A nanobody against YqfC, mutation by mutation

The target was the sporulation protein YqfC from Laceyella, or possibly one domain of it. The site lay mostly on its strands, where hydrophobic side chains sat among polar and charged ones.

Target sequence: MRKWASDFFDLPADVTQELPRVEMLGSSQCLVENIRDVERFEPQQLTLKLTQGRLSIRGQSLNIKTITPGMILIEGQIHSLSYEE

Starting nanobody (VHH) sequence: DVQLQESGGGSVQAGGSLTLSCTASGLTDDDDLMGWYRQAPGKERELIATIQIDGTTWYKDSVQGRFIITRDNTGDNTKSTVTLQMNRLKPEDTAVYYCNTPAQAFDPGTWGQGTRVTVSS

Structure prediction before any mutation:
Amino acid sequence: MRKWASDFFDLPADVTQELPRVEMLGSSQCLVENIRDVERFEPQQLTLKLTQGRLSIRGQSLNIKTITPGMILIEGQIHSLSYEE
Amino acid sequence: DVQLQESGGGSVQAGGSLTLSCTASGLTDDDDLMGWYRQAPGKERELIATIQIDGTTWYKDSVQGRFIITRDNTGDNTKSTVTLQMNRLKPEDTAVYYCNTPAQAFDPGTWGQGTRVTVSS
Repeated sequence: MRKWASDFFDLPADVTQELPRVEMLGSSQCLVENIRDVERFEPQQLTLKLTQGRLSIRGQSLNIKTITPGMILIEGQIHSLSYEE
Repeated sequence: DVQLQESGGGSVQAGGSLTLSCTASGLTDDDDLMGWYRQAPGKERELIATIQIDGTTWYKDSVQGRFIITRDNTGDNTKSTVTLQMNRLKPEDTAVYYCNTPAQAFDPGTWGQGTRVTVSS
């Protein structure tokens, strides 16, 4: 059990380097890696295009703190994250 | 008290180039990220390019490789000049173009009048 779980979690975070990686600091900051585009940018919702589908981030007072080709750092009151087509 | 003024729009044929300019004043230390947005008729305003004060850029897929954002880092940090060089323009690039900081983008009073770009085939 413990060894199997440890081996499972040793996989690279983005095995294909196309997978999004989401890192939360509480409900106030969200770092997303390996995004393709920003499709929607509103105070209540950011929609990020992924290699497949989209990641929708909903909340209040959402803002882009930093964005680079490989990552986006979102701040605000984050209520939900959902993968969408 | 951020003030934004866009200029450089106009009409060009497909394949042409235009350079847009944005002067921003009243910026604070929290305004490290500047962006260009555009709004085509009947569509929502969309973020198309950003530049941080250290020169790091991001581009929306639809403009990547055709548009170049640059920023003048001379002068004090309360003012900035941001430029968007648009090359190989297409009819779908027709829009009113705006600059803003993402931190201010949701305050309706911060938007300038924009600058219109029309690309004809």

All structures and binding effects described here were computed, and nothing was measured. Numbering is sequential along each chain and follows no antibody scheme. Each variant was compared with its parent, the best design up to that point.

In the starting model, binder L33 in CDR1 and T50, T56 and W58 in CDR2 gathered around target I67 and T68. In CDR3, binder P102 and F106 rested on target F41. Framework K60 formed a salt bridge with target D37.

The first variant combined L to I at position 33, T to I at position 50 and F to Y at position 106, and it ranked far worse. In the parent, the first two residues touched target I67, and the third lay against target F41, E42 and P43. The variant could not be placed reliably on the target, so its contacts offered no explanation.

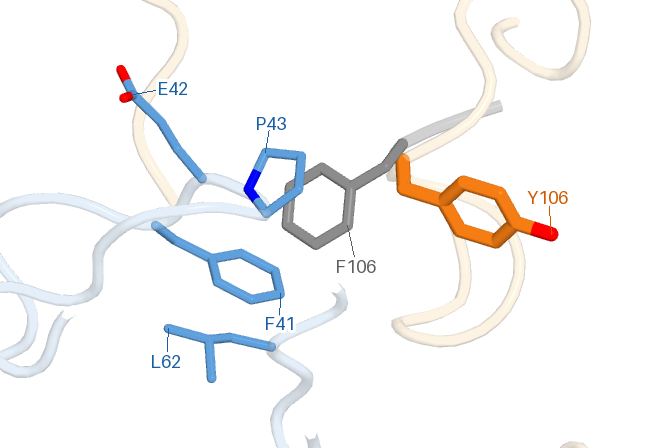
F to Y at position 106, overlaid on the parent's pose, with the old side chain gray, the new one orange and target F41, E42, P43 and L62 blue. These views use one predicted model apiece and draw its polar contacts as dashes; the text follows the consensus of the predictions, so the two can differ.

T to E at position 50 was expected to reduce affinity greatly. The threonine had rested on target I67, and no dependable pose emerged with glutamate. Burying a charge beside a hydrophobic side chain is costly, which may have been the reason.

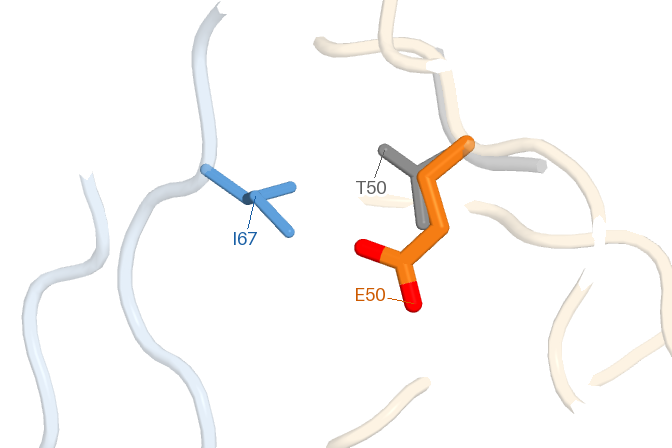
T to E at position 50, with target I67.

With T to S at position 50, the nanobody was a poorer predicted binder. Serine keeps threonine's hydroxyl but lacks its methyl group, and it only grazed target I67, suggesting that the methyl supplied useful packing. CDR3 contacts also shifted, with binder A105 replacing P102 against target F41.

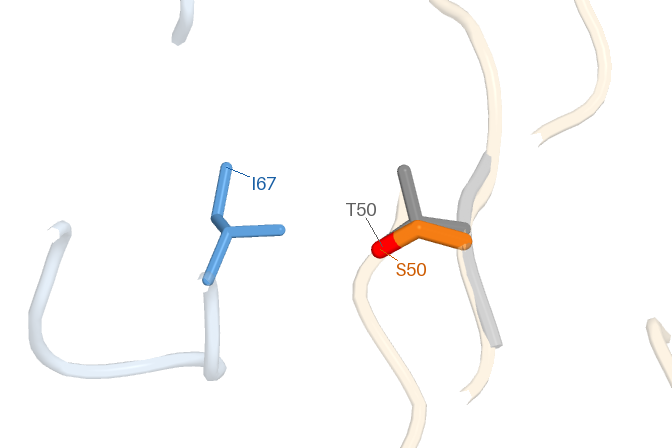
T to S at position 50, with target I67.

A variant carrying W to R at position 58, A to L at position 103 and F to M at position 106 underperformed badly in silico. Binder W58 had covered target V38, I67 and T68, whereas A103 had only brushed target N63. No trustworthy complex was obtained. Removing two aromatic rings from the interface was a plausible cause, though the mutations could not be judged separately.

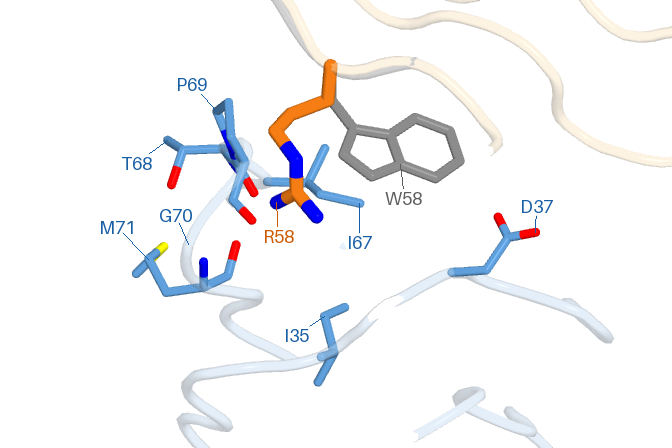
W to R at position 58, overlaid on the parent's pose near target D37, I67, T68 and P69.

T to F at position 50 ranked worse than the parent. The ring kept contact with target I67 and reached I64, while binder Q52 gained a hydrogen bond to the target I67 backbone. These added contacts did not explain the decline.

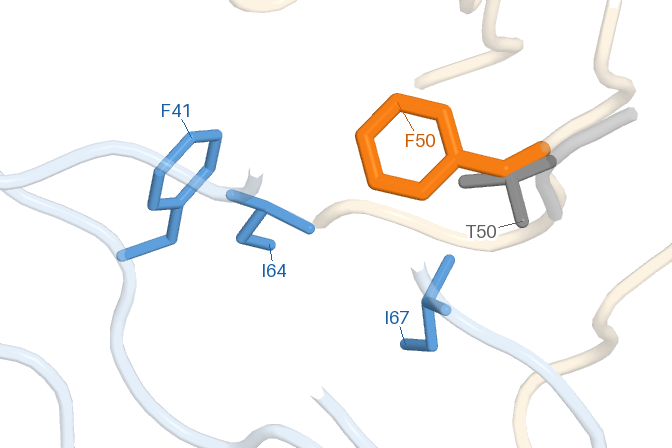
T to F at position 50, with target F41, I64 and I67.

P to L at position 102 was expected to enhance affinity. Proline had leaned on target F41, and leucine kept that contact, reached target I64 and made a backbone hydrogen bond to target N63. Leucine has a longer hydrophobic side chain and a less constrained backbone, and either could have helped CDR3 settle against the strand. Elsewhere, binder L47 met target F41, while binder L33 loosened from target I67. This variant became the parent.

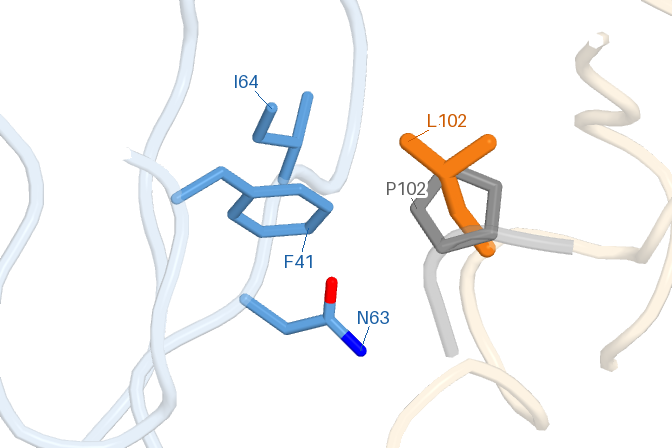
P to L at position 102, with target F41, N63 and I64.

Together, Q to T at position 52, W to L at position 58 and L to Y at position 102 gave a much poorer predicted binder. Binder Q52 had only skimmed target T66 and I67, but W58 and L102 had each packed against several target residues. The new pose was too uncertain to show which replacement mattered.

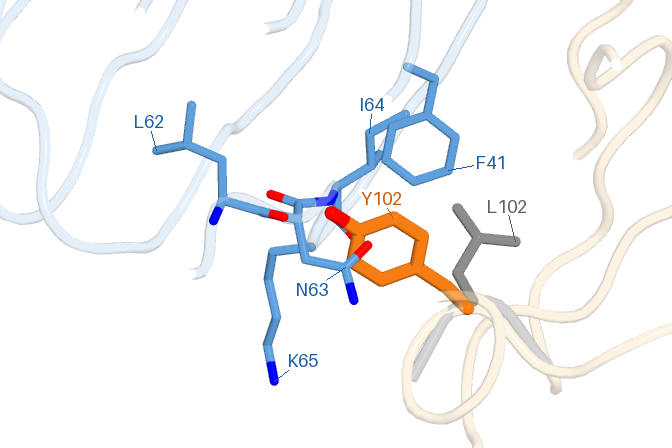
L to Y at position 102, overlaid on the parent's pose near target F41, N63 and I64.

The next variant, with L to F at position 33, L to I at position 102 and A to V at position 103, ranked far worse. Binder F33 spread along target I64 through I67, and V103 remained at the fringe of target N63. Binder I102 kept target I64 but lost F41 and the hydrogen bond to N63. Isoleucine branches next to the backbone and may have fitted poorly, although its effect was not isolated.

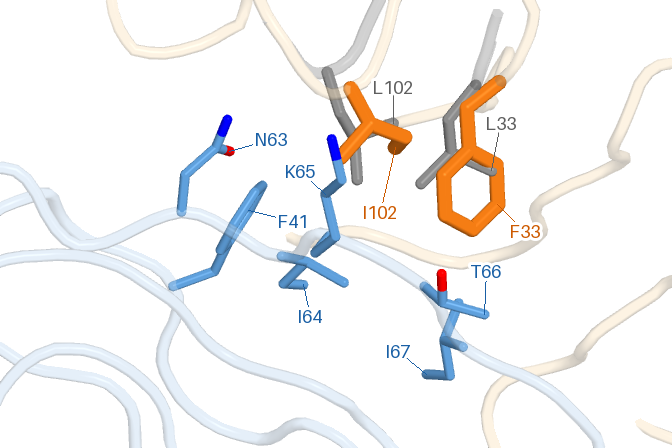
L to F at position 33 and L to I at position 102, with target F41 and N63 through I67.

Combining L to I at position 33, L to D at position 102 and F to I at position 106 was expected to reduce affinity sharply. Binder I33 reached target I64, but D102 gave up target I64 and the N63 hydrogen bond, leaving a carboxylate against hydrophobic F41. Binder I106 held only target P43. A new salt bridge from binder E44 to target R40 apparently could not compensate.

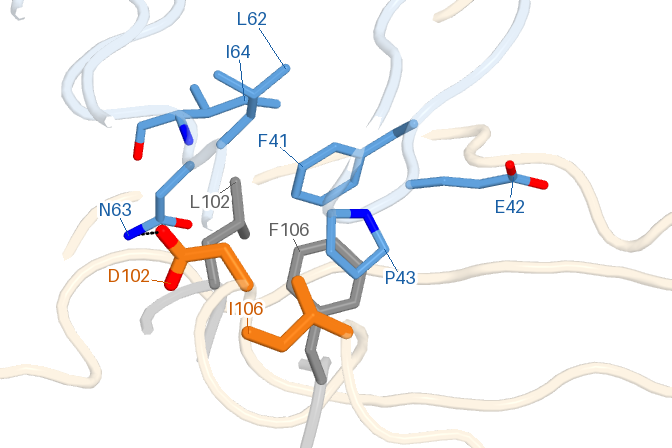
F to I at position 106 and L to D at position 102, with target F41, P43, N63 and I64.

L to V at position 33, A to Y at position 103 and F to I at position 106 jointly underperformed by a wide margin in silico. Binder V33 and Y103 made only glancing contact with target K65 and N63, respectively. Binder I106 met target N63 in place of F41, E42 and P43, and binder T56 lost target T68. The missing ring at 106 may again have contributed.

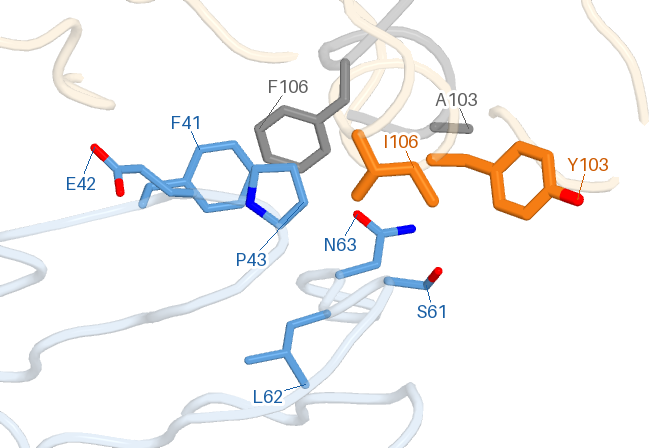
F to I at position 106 and A to Y at position 103, with target F41, P43, L62 and N63.

With L to I at position 33, T to D at position 56 and F to Y at position 106, the design was a far poorer predicted binder. Binder I33 stayed loosely engaged, and D56 lost threonine's contact with target T68 without finding another. Binder Y106 kept target P43 but exchanged F41 and E42 for L62 and N63. Either loss of packing could have mattered.

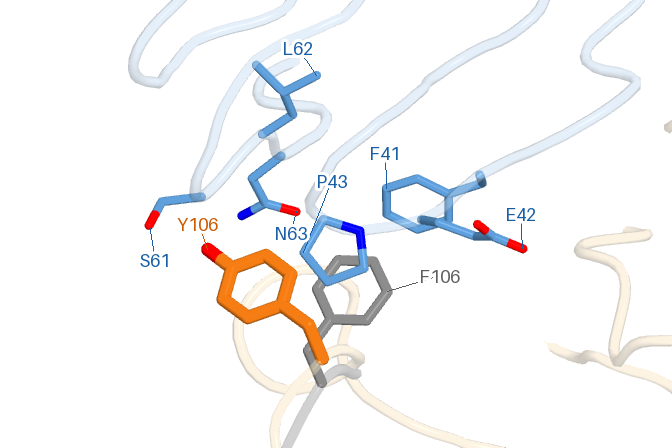
F to Y at position 106, with target F41, E42, P43, L62 and N63.

T to N at position 50 ranked far worse. Asparagine still lay against target I67, though binder L47 lost target F41 and binder D61 lost target D37. A polar amide probably suited this hydrophobic spot poorly. Taken with glutamate, serine and phenylalanine, the result suggested a preference for threonine's compact, branched shape.

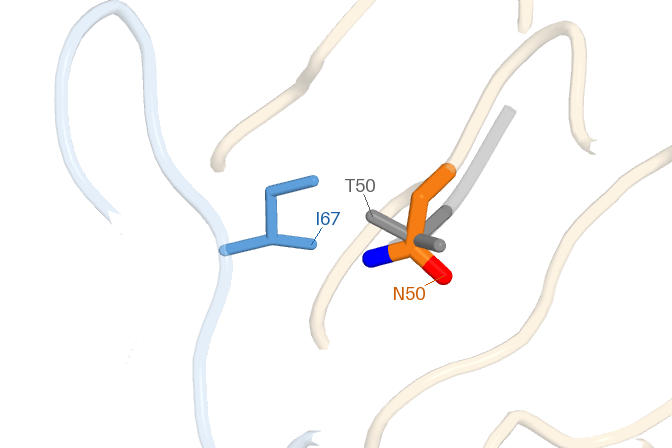
T to N at position 50, with target I67.

For T to S at position 56, W to I at position 58 and F to D at position 106, the prediction was a large reduction in affinity. All three shrank side chains that had touched the target, the first two around T68 and the third around F41. No convincing pose was found, so lost hydrophobic coverage was only a possible explanation.

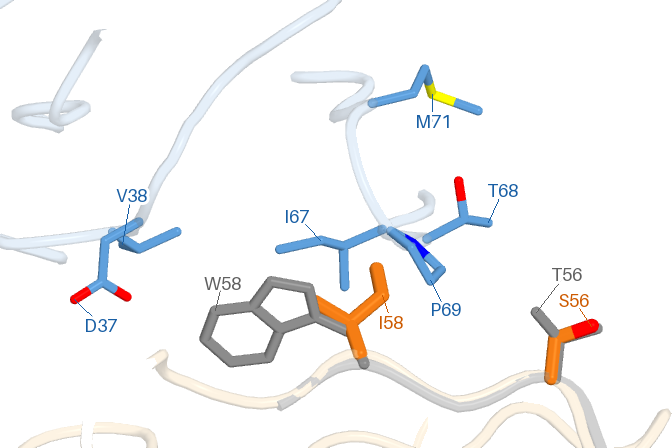
W to I at position 58 and T to S at position 56, overlaid on the parent's pose near target V38, I67 and T68.

A variant carrying L to V at position 33, L to G at position 102 and A to M at position 105 far outperformed the parent in silico. Binder G102 gave up leucine's packing but formed a backbone-to-backbone hydrogen bond with target I64. Where alanine had made no lasting contact, binder M105 now covered target F41 and I64. Glycine may have let the loop approach the strand while flexible methionine took over the hydrophobic role.

In CDR1, V33 settled on target T66, and D29 and D30 gained backbone hydrogen bonds to target K65 and N63, respectively. Binder E44 formed a salt bridge with target R40, although some contacts disappeared, including binder W58 with target V38. No single mutation could be credited, and all three were carried forward in the new parent.

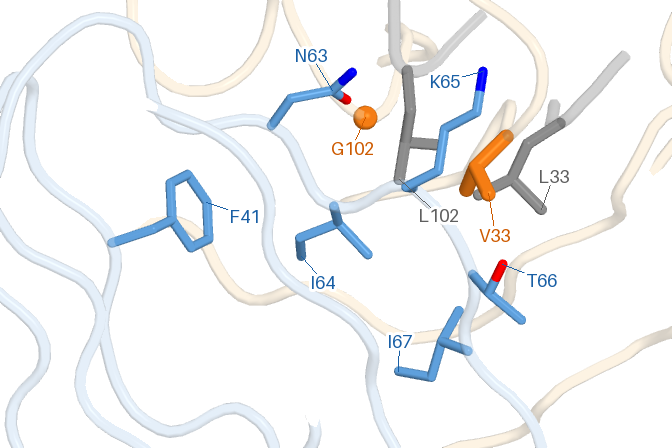
L to G at position 102 and L to V at position 33, with target F41 and N63 through I67.

F to R at position 106 produced a much poorer predicted binder. In this parent, phenylalanine nestled among target F41, L46, L62, N63 and I64. Arginine merely brushed target P43, and three backbone hydrogen bonds to target N63 and K65 vanished. The largely hydrophobic pocket probably could not accommodate a charge.

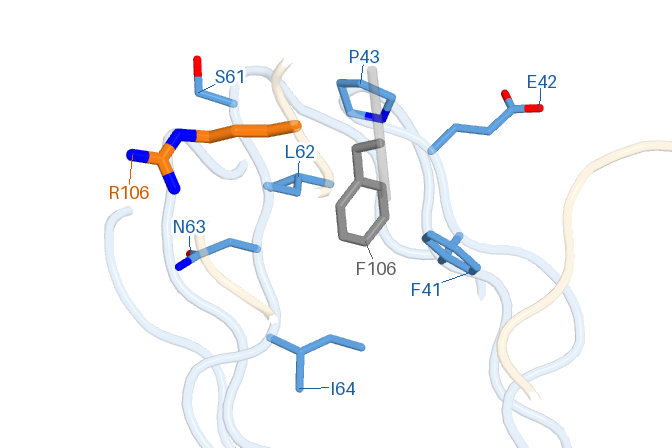
F to R at position 106, with target F41, P43, L62, N63 and I64.

F to W at position 106 ranked far worse. Tryptophan kept all of phenylalanine's partners and added target P43, while binder E44 lost its salt bridge with target R40. The local contacts did not account for so large a drop, though the bigger ring may have strained the fit.

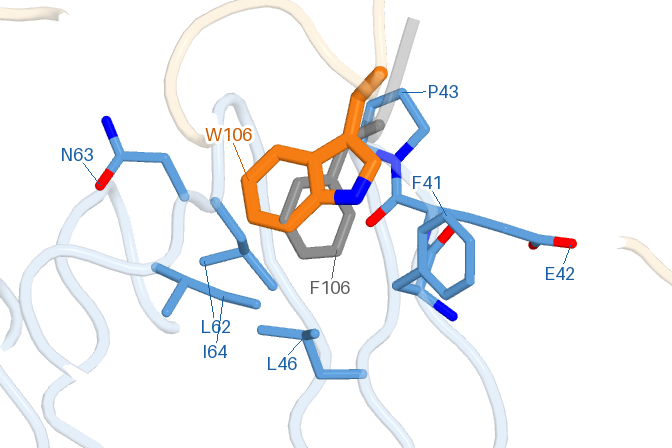
F to W at position 106, with target F41, P43, L46, L62, N63 and I64.

D to N at position 29, D to E at position 32 and T to S at position 56 left predicted affinity about unchanged. Binder N29 kept the backbone hydrogen bond to target K65, which seemed not to require a negative charge. The longer binder E32 packed against K65, while binder S56 eased away from target T68. These small changes may have cancelled out, and the parent was retained.

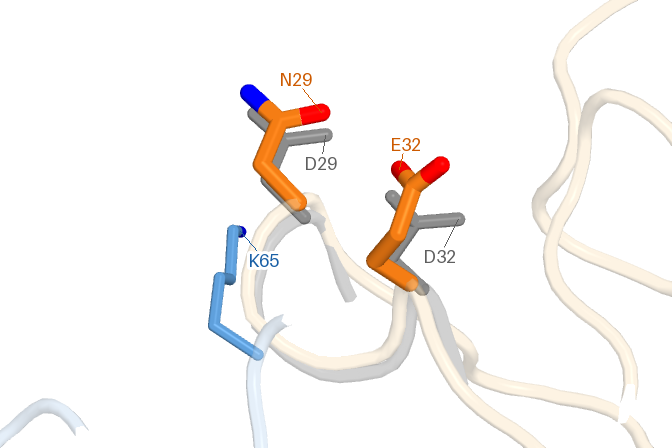
D to N at position 29 and D to E at position 32, with target K65.

The best design overall differed from the start by L to V at position 33, P to G at position 102 (by way of leucine) and A to M at position 105. It ranked far better than the starting nanobody, and its interface was predicted with confidence.

Final sequence: DVQLQESGGGSVQAGGSLTLSCTASGLTDDDDVMGWYRQAPGKERELIATIQIDGTTWYKDSVQGRFIITRDNTGDNTKSTVTLQMNRLKPEDTAVYYCNTGAQMFDPGTWGQGTRVTVSS

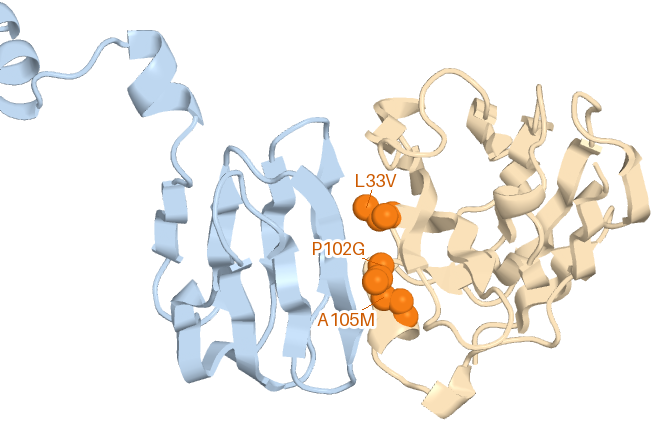
The final complex, with the target pale blue, the binder pale orange and side chains that differ from the start as orange spheres.

The predictions favored close hydrophobic coverage of target F41 and I64, supplied by binder M105 and F106, with framework Y37, R45 and W111 also meeting F41. They favored backbone hydrogen bonds along target N63 to K65 as well, in a design that combined glycine at 102 with methionine at 105 and valine at 33. Around target I67 and T68, the preferred arrangement was a compact threonine at binder position 50 beside a broad tryptophan at 58, although that tryptophan was only ever replaced alongside other mutations. Binder E44 and K60 supplied complementary charges for target R40 and D37.

The changes to avoid, by these predictions, were charges against the hydrophobic patches and departures from T50 or F106. Even their close relatives, serine and tryptophan, ranked lower, suggesting that this target called for a matching shape as well as suitable chemistry.